Scientist: A proline stands out in the loop between a helix and a strand of our target, the acetolactate synthase 2 small subunit from Sedimenticola.

The target sequence, possibly a single domain, is: MIYSLHIQARSNPAMLEKILQTSRVRGFTIRSMDVKNSTATQQLKIHLTVESNRPQEQLVTQLNKLPGIDKLTALHAVEEAAPLQKQHSHAISMMYPM

The starting nanobody is: QVQLQESGGGLVQAGGSLRLSCTTSGFTYSYGESSWFRQAPGEEREFVGAIGLRGSDKDYADSVKGRFTISRDNAKNTFYLQMNSLKTEDTAVYYCARINTNEFGTFKKVWGQGTQVTVSS

Predicted complex (target, then binder):
Amino acid sequence: MIYSLHIQARSNPAMLEKILQTSRVRGFTIRSMDVKNSTATQQLKIHLTVESNRPQEQLVTQLNKLPGIDKLTALHAVEEAAPLQKQHSHAISMMYPM
Amino acid sequence: QVQLQESGGGLVQAGGSLRLSCTTSGFTYSYGESSWFRQAPGEEREFVGAIGLRGSDKDYADSVKGRFTISRDNAKNTFYLQMNSLKTEDTAVYYCARINTNEFGTFKKVWGQGTQVTVSS
């Protein structure tokens, strides 16, 4: 499976390294990473594409433990994995069951 | 909308105990883990621990393992951080956090206001 993540994170010295380390340790292969710095807010806007046979929720859960990540959008539906894609609803299926 | 309120902070001697509470309101469709973070002056905010919605999935930072315990009471919309064997290096502002899922596939971390914990020797 190929997963697309859009991350808003604080610009701190180790943020990118932590994101990459978390992804690798959890069994997600980095396909690409595009990083843009927003000078107005001192935030990084990151488009991360990863590949894994593991559920995306495992990565999302671990990334949310990084205190510098303020917002995360999981775009699993950007792939053709689901023919009835509702762009706004697919991330709900990636939450813990409860 | 979504609100988190910490309570239970204060001054305590090293070796002592405190119990922090986080009461939440304004829930969205779903949320994952409930978590605690802390920030000492001049330091980055750091992860302390998290508990899953069902209460069986718990994770802790190495620095607090065996001393801190997270629990939750879903009927009261409250989760807790029991802090035992406190050390001076545990002095920090403690924040609770939850994930709000209120946009198209967006997970947004929501923070409480913070409660001060001061551990004196």

Colleague: Every structure and outcome here is computed, and none is confirmed by experiment. Numbering runs sequentially along each chain, without an antibody scheme. Each mutant is compared with the baseline, the best binder so far.

Scientist: The starting binder has no reliable pose, so its contacts are unknown. What would you expect p.Thr101Leu, in CDR3, to do to binding?

Colleague: Probably weaken it. The mutant cannot be placed reliably either, so contacts offer no explanation.

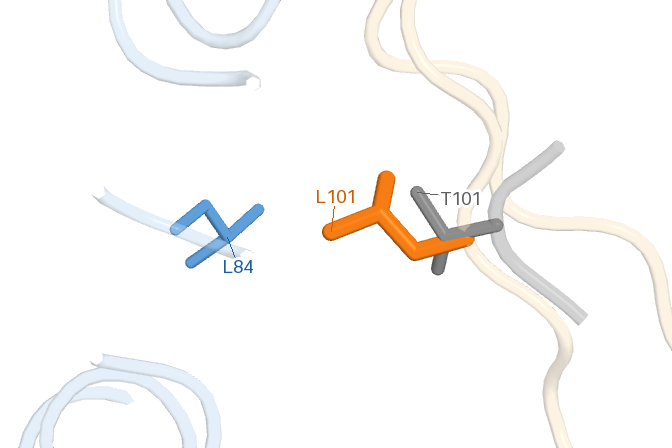
Overlay of p.Thr101Leu near target Leu84, with the old side chain gray, the new one orange and target residues blue. The close-ups each come from a single predicted structure, whose polar contacts are dashed; the description keeps to bonds found in a majority of the models.

Scientist: What's the verdict on p.Phe107Leu, also in CDR3?

Colleague: Unfavorable: weaker predicted binding. The pose remains uncertain, so a role for the aromatic ring is only a guess.

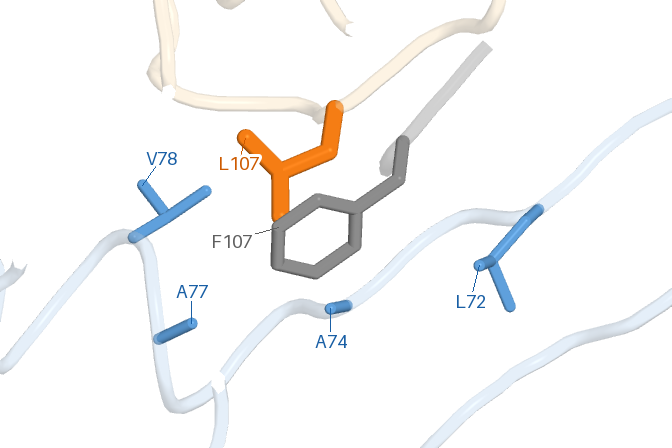
Overlay of p.Phe107Leu near target Leu72, Ala74, Ala77 and Val78.

Scientist: Does p.Ser56Gly, in CDR2, make the binder stickier?

Colleague: No, it is predicted to be about equally sticky. The glycine has no consistent target partner, and we keep the starting sequence.

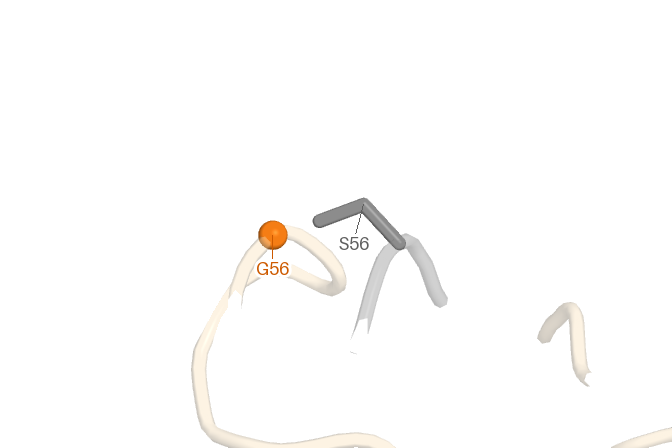
View of p.Ser56Gly, with no target residue close enough to draw.

Scientist: Characterize the effect of p.Glu33Arg, in CDR1, where the glutamate's contacts are likewise unknown.

Colleague: Favorable: predicted binding improves, and this becomes the baseline. A pose emerges, with the arginine grazing target Thr61. Reversing the charge may suit a target carrying Glu79 and Glu80, though the arginine forms no salt bridge.

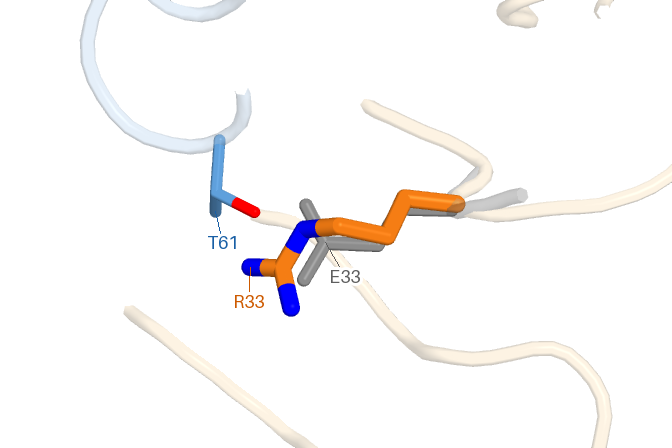
Overlay of p.Glu33Arg near target Thr61.

Scientist: Next come p.Gly32Asp in CDR1, p.Leu53Phe in CDR2 and p.Glu103Asp in CDR3. Of the old residues, only Glu103 has contacts, brushing target Ala82 and Pro83. Do they cost us anything?

Colleague: No cost; predicted binding holds, and the baseline stays. None of the new residues engages the target steadily. The pose shifts, separating binder Arg45 from the like-charged target Arg10, without net benefit.

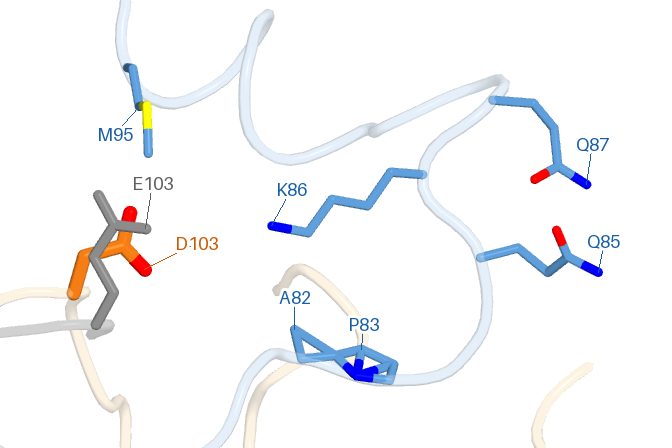
View of p.Glu103Asp with target residues including Ala82 and Pro83.

Scientist: Binder Phe107 rests against target Val60 and Leu72, with a backbone hydrogen bond to the latter. Would p.Phe107Tyr impair recognition?

Colleague: No, modelled recognition stays steady, and the baseline is unchanged. Although the pose moves, tyrosine keeps those contacts, presumably because it keeps the ring.

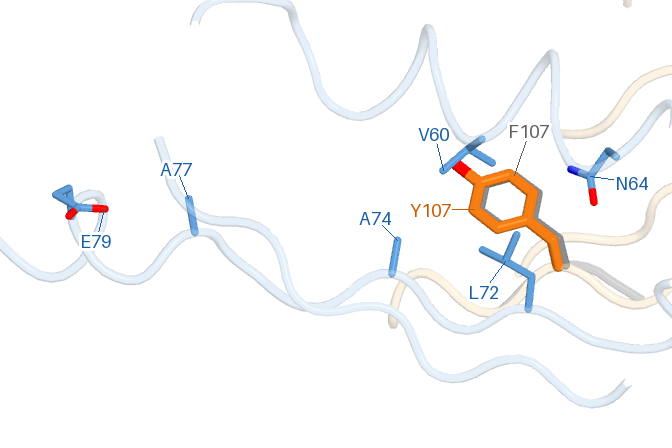
View of p.Phe107Tyr with target Val60, Asn64, Leu72 and Glu79.

Scientist: Now combine p.Phe107Tyr with p.Thr101Leu and, in CDR1, p.Tyr29Ile. Neither Tyr29 nor Thr101 has a regular target partner. What would you expect?

Colleague: Probably stronger binding, and all three carry forward. Tyr107 preserves its contacts, while Ile29 and Leu101 make no lasting ones. In the shifted pose, binder Lys108 meets target Lys71 and binder Arg45 leaves target Arg10. No single substitution can take the credit.

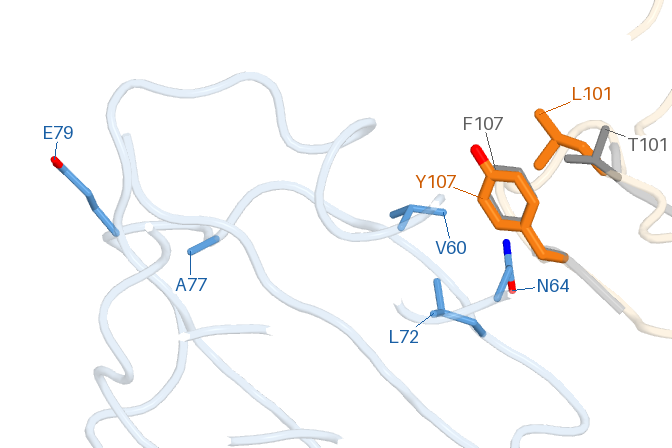
View of p.Phe107Tyr and p.Thr101Leu with target Val60, Leu72 and Glu79.

Scientist: Binder Glu103 now lacks a steady contact. What's the verdict on p.Glu103Pro?

Colleague: Unfavorable: weaker predicted binding. Proline just reaches target Met95, and its rigid backbone may restrict CDR3 unhelpfully.

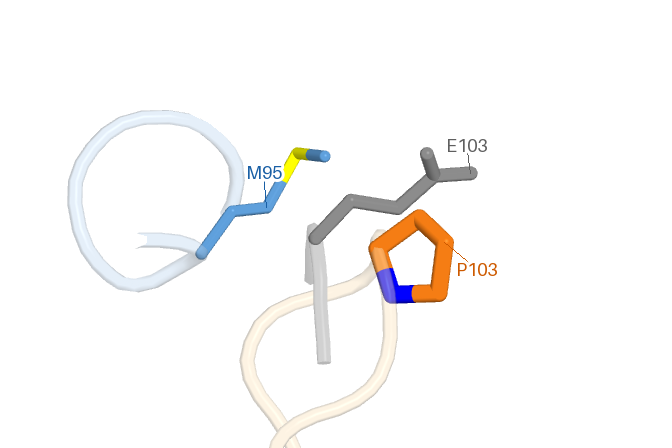
Overlay of p.Glu103Pro near target Met95.

Scientist: In CDR3, Thr106 hydrogen-bonds to target Thr73, and Tyr107 lies on target Val60 and Leu72. Binder Lys109 bonds to the backbone of target Asn64, Leu66 and Ile69, and pairs backbones with Asp70. Do p.Thr106Tyr, p.Tyr107Glu and p.Lys109Gly together make it stickier?

Colleague: No, far less sticky in the prediction, with no dependable pose. Losing both the ring and the lysine's hydrogen bonds plausibly dismantles the interface, but the three effects cannot be separated.

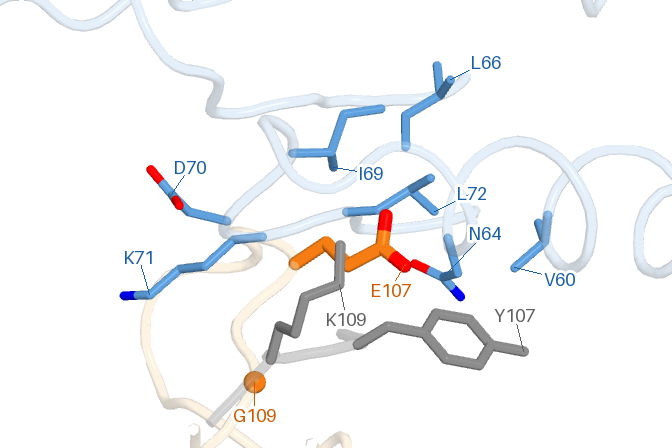
Overlay of p.Tyr107Glu and p.Lys109Gly on the baseline pose, with target Val60, Asn64, Ile69 and Leu72.

Scientist: Characterize p.Gly52Leu, at a CDR2 glycine with no consistent contact.

Colleague: Very favorable: predicted binding improves greatly, giving a new baseline. Leucine only skims target Glu79 and Glu80, but the pose adjusts and binder Tyr107 gains packing against target Asn64. The benefit may be indirect, with leucine steadying a loop that glycine leaves flexible.

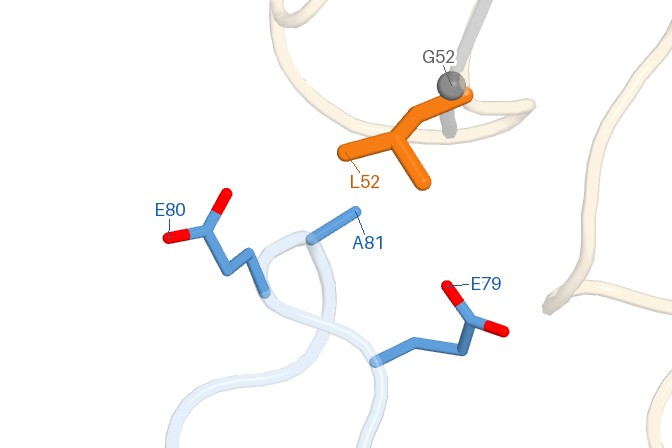
Overlay of p.Gly52Leu near target Glu79, Glu80 and Ala81.

Scientist: In CDR3, Ile99 now leans on target Asn64 and Leu101 on target Glu79, while Lys109 holds the target backbone. Do p.Ile99Asn, p.Leu101Phe and p.Lys109Tyr cost us anything?

Colleague: Yes, a great deal of predicted binding, and the pose becomes uncertain. Tyrosine probably cannot replace lysine's compact hydrogen-bond donor, though the other substitutions may also hurt.

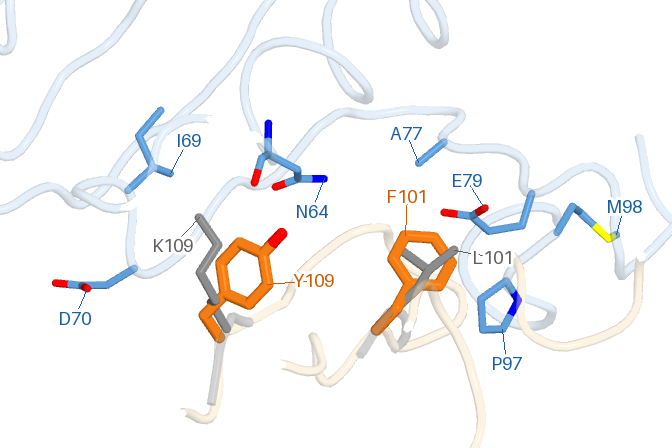
Overlay of p.Lys109Tyr and p.Leu101Phe on the baseline pose, with target Asn64, Ile69, Asp70 and Glu79.

Scientist: Binder Arg33 brushes target Thr61 and Glu79. In CDR2, Arg54 rests on target Ala81, and Asp57 sits near the like-charged target Glu80. Together, p.Arg33Tyr, p.Arg54Leu and p.Asp57Asn would impair recognition. True?

Colleague: True, according to the prediction. The pose shifts and Tyr33 hydrogen-bonds to target Thr61, but Leu54 and Asn57 find no stable partners. Removing two arginines near an acidic stretch may outweigh relieving one repulsion.

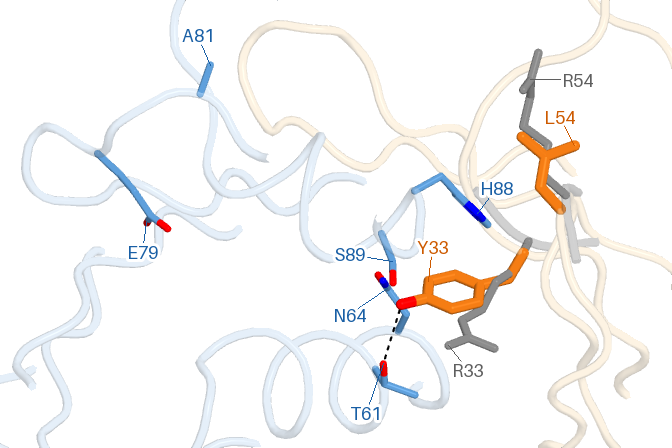
View of p.Arg33Tyr and p.Arg54Leu with target Thr61, Glu79 and Ala81.

Scientist: Binder Gly32 lightly contacts target Glu79. What would you expect from p.Gly32Asp alone?

Colleague: Probably weaker binding. That contact goes, the binder moves, and its Tyr107 leaves target Asn64. Repulsion from target Glu79 is plausible; the earlier, neutral mutant containing this substitution comes from a baseline without that contact.

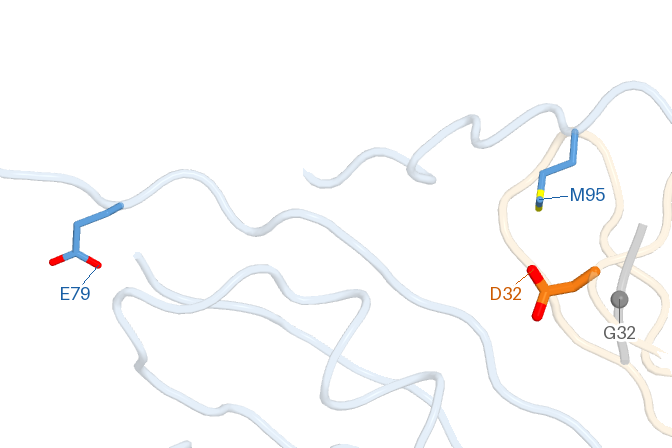
View of p.Gly32Asp with target Glu79 and Met95.

Scientist: Tyr31 in CDR1 lies against target Ala82. What's the verdict on p.Tyr31Lys?

Colleague: Unfavorable: weaker computed binding. The pose changes and lysine holds no contact. A broad ring probably covers alanine better than a flexible, charged chain does.

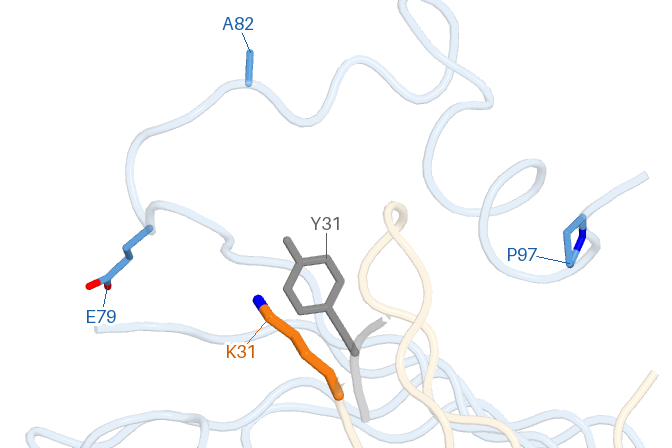
View of p.Tyr31Lys with target Glu79, Ala82 and Pro97.

Scientist: Does p.Lys109Asn alone make the binder stickier? It replaces the residue bonding to the backbone of target Asn64, Leu66, Ile69 and Asp70.

Colleague: No, it is predicted to be far less sticky, and no credible pose remains. This isolates the lysine. Asparagine likely lacks the reach and charge to engage the carbonyls at the end of the target helix.

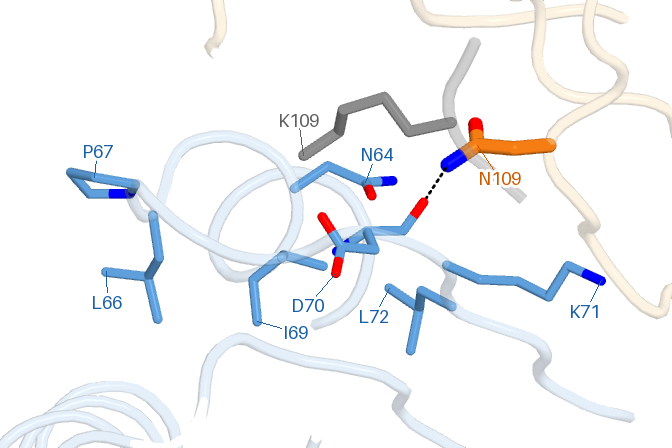
View of p.Lys109Asn with target Asn64, Leu66, Ile69 and Asp70.

Scientist: Characterize p.Asn102Met, p.Tyr107Glu and p.Lys108Gln together, all in CDR3. Asn102 has no steady partner, and Lys108 grazes target Asp70. Tyr107 nestles among target Val60, Asn64, Leu72, Ala77 and Glu79, hydrogen-bonding to Glu79 and the Leu72 backbone.

Colleague: Very unfavorable: predicted binding suffers badly. In an altered pose, Glu107 keeps the backbone bond and bonds to target Asn64, Gln108 meets target Lys71, and Met102 stays unengaged. Binder Arg33 and Thr106 gain packing too, but this apparently cannot compensate, perhaps because the ring is gone.

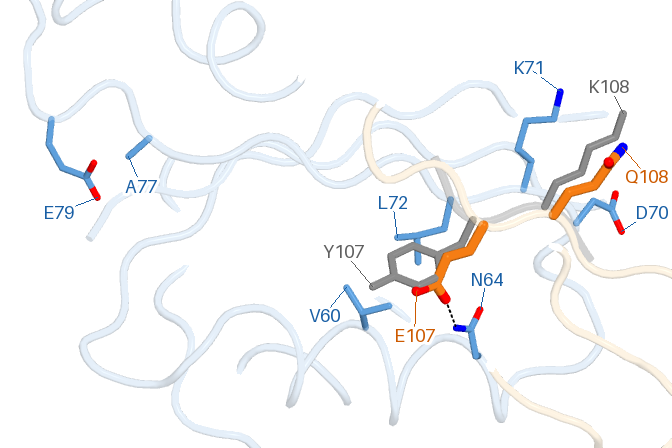
View of p.Tyr107Glu and p.Lys108Gln with target Val60, Asn64, Lys71 and Leu72.

Scientist: Asp59 in CDR2 forms a salt bridge with target Lys65, Phe104 in CDR3 skims target Thr73, and binder Tyr107 sits as before. Do p.Asp59Tyr, p.Phe104Met and p.Tyr107Arg cost us anything?

Colleague: Yes, predicted binding falls sharply, and the binder has no settled placement. Losing the salt bridge, the aromatic packing or both could explain it.

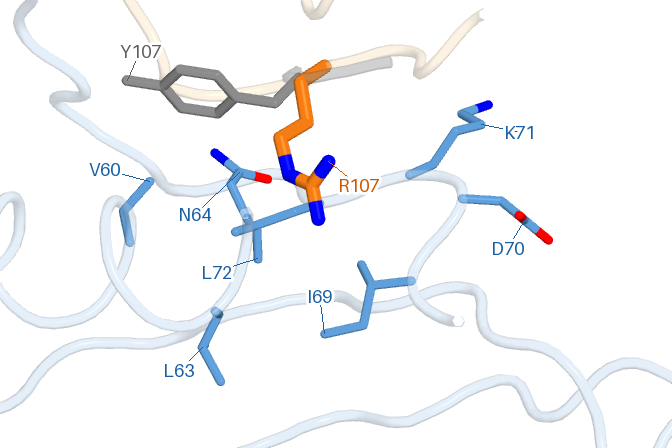
Overlay of p.Tyr107Arg on the baseline pose, with target Val60, Asn64 and Leu72.

Scientist: Binder Leu101 rests against target Glu79. Is it true that p.Leu101His would impair recognition?

Colleague: True, modelled recognition is severely impaired. The pose shifts, leaving histidine in faint contact with target Tyr96. Leucine's packing seems useful in this pose specifically, since introducing it into the starting binder is unfavorable.

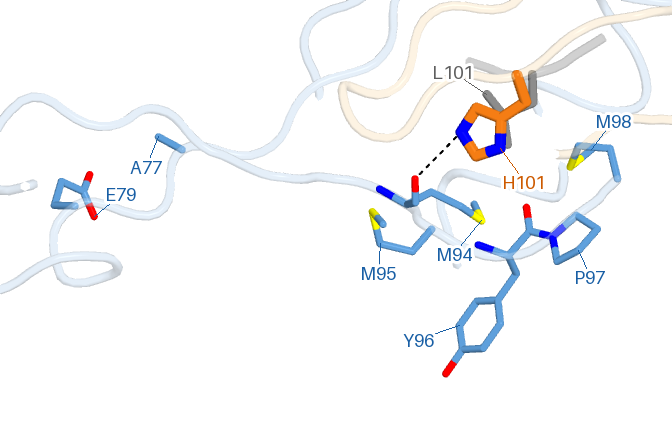
View of p.Leu101His with target residues including Glu79 and Tyr96.

Scientist: Binder Arg33 only brushes target Thr61 and Glu79. What would you expect from p.Arg33Leu?

Colleague: Probably much weaker binding, with no trustworthy pose. Such light contacts hardly explain that, but attraction to the acidic stretch would fit arginine's advantage over glutamate, leucine and the tyrosine-containing mutant.

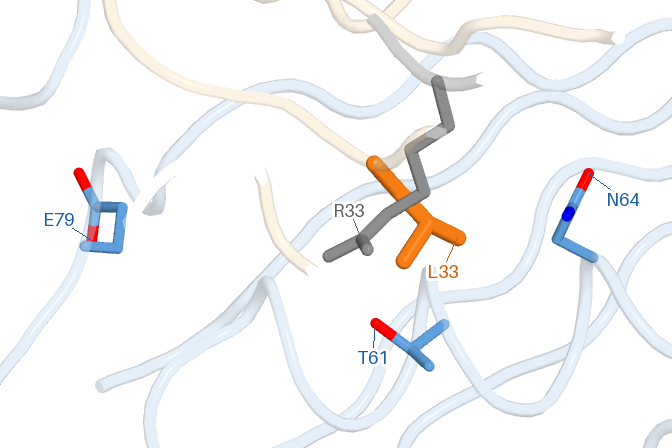
View of p.Arg33Leu with target Thr61, Asn64 and Glu79.

Scientist: Which design comes out best overall?

Colleague: The one carrying p.Tyr29Ile, p.Glu33Arg, p.Gly52Leu, p.Thr101Leu and p.Phe107Tyr. Its predicted binding is far better than the starting binder's, with moderate confidence in the interface.

Its sequence is: QVQLQESGGGLVQAGGSLRLSCTTSGFTISYGRSSWFRQAPGEEREFVGAILLRGSDKDYADSVKGRFTISRDNAKNTFYLQMNSLKTEDTAVYYCARINLNEFGTYKKVWGQGTQVTVSS

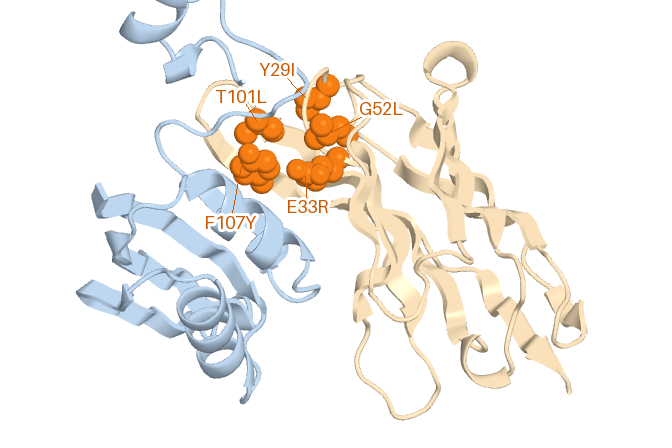
The whole final complex, with the target pale blue, the binder pale orange and side chains that differ from the start as orange spheres.

Scientist: So what does this target want from a binder?

Colleague: The predictions favor a CDR3 that pairs backbones with the target strand, joining binder Gly105, Tyr107 and Lys109 to target Ala74, Leu72 and Asp70. They favor an aromatic ring at binder position 107 and lysine at 109, reaching the helix end. The target's loop proline, Pro67, is covered by framework Phe37, Arg45 and Trp111, while binder Glu44 and Asp59 form salt bridges with target Lys18 and Lys65, though no mutant isolates these contacts.

Facing target Glu79 through Ala82, the predictions favor binder tyrosine at 31, arginine at 33, and leucines at 52 and 101. In this pose they argue against aspartate at 32, proline at 103, histidine at 101, a charged replacement for the ring at 31 or 107, and giving up Arg33 or Lys109.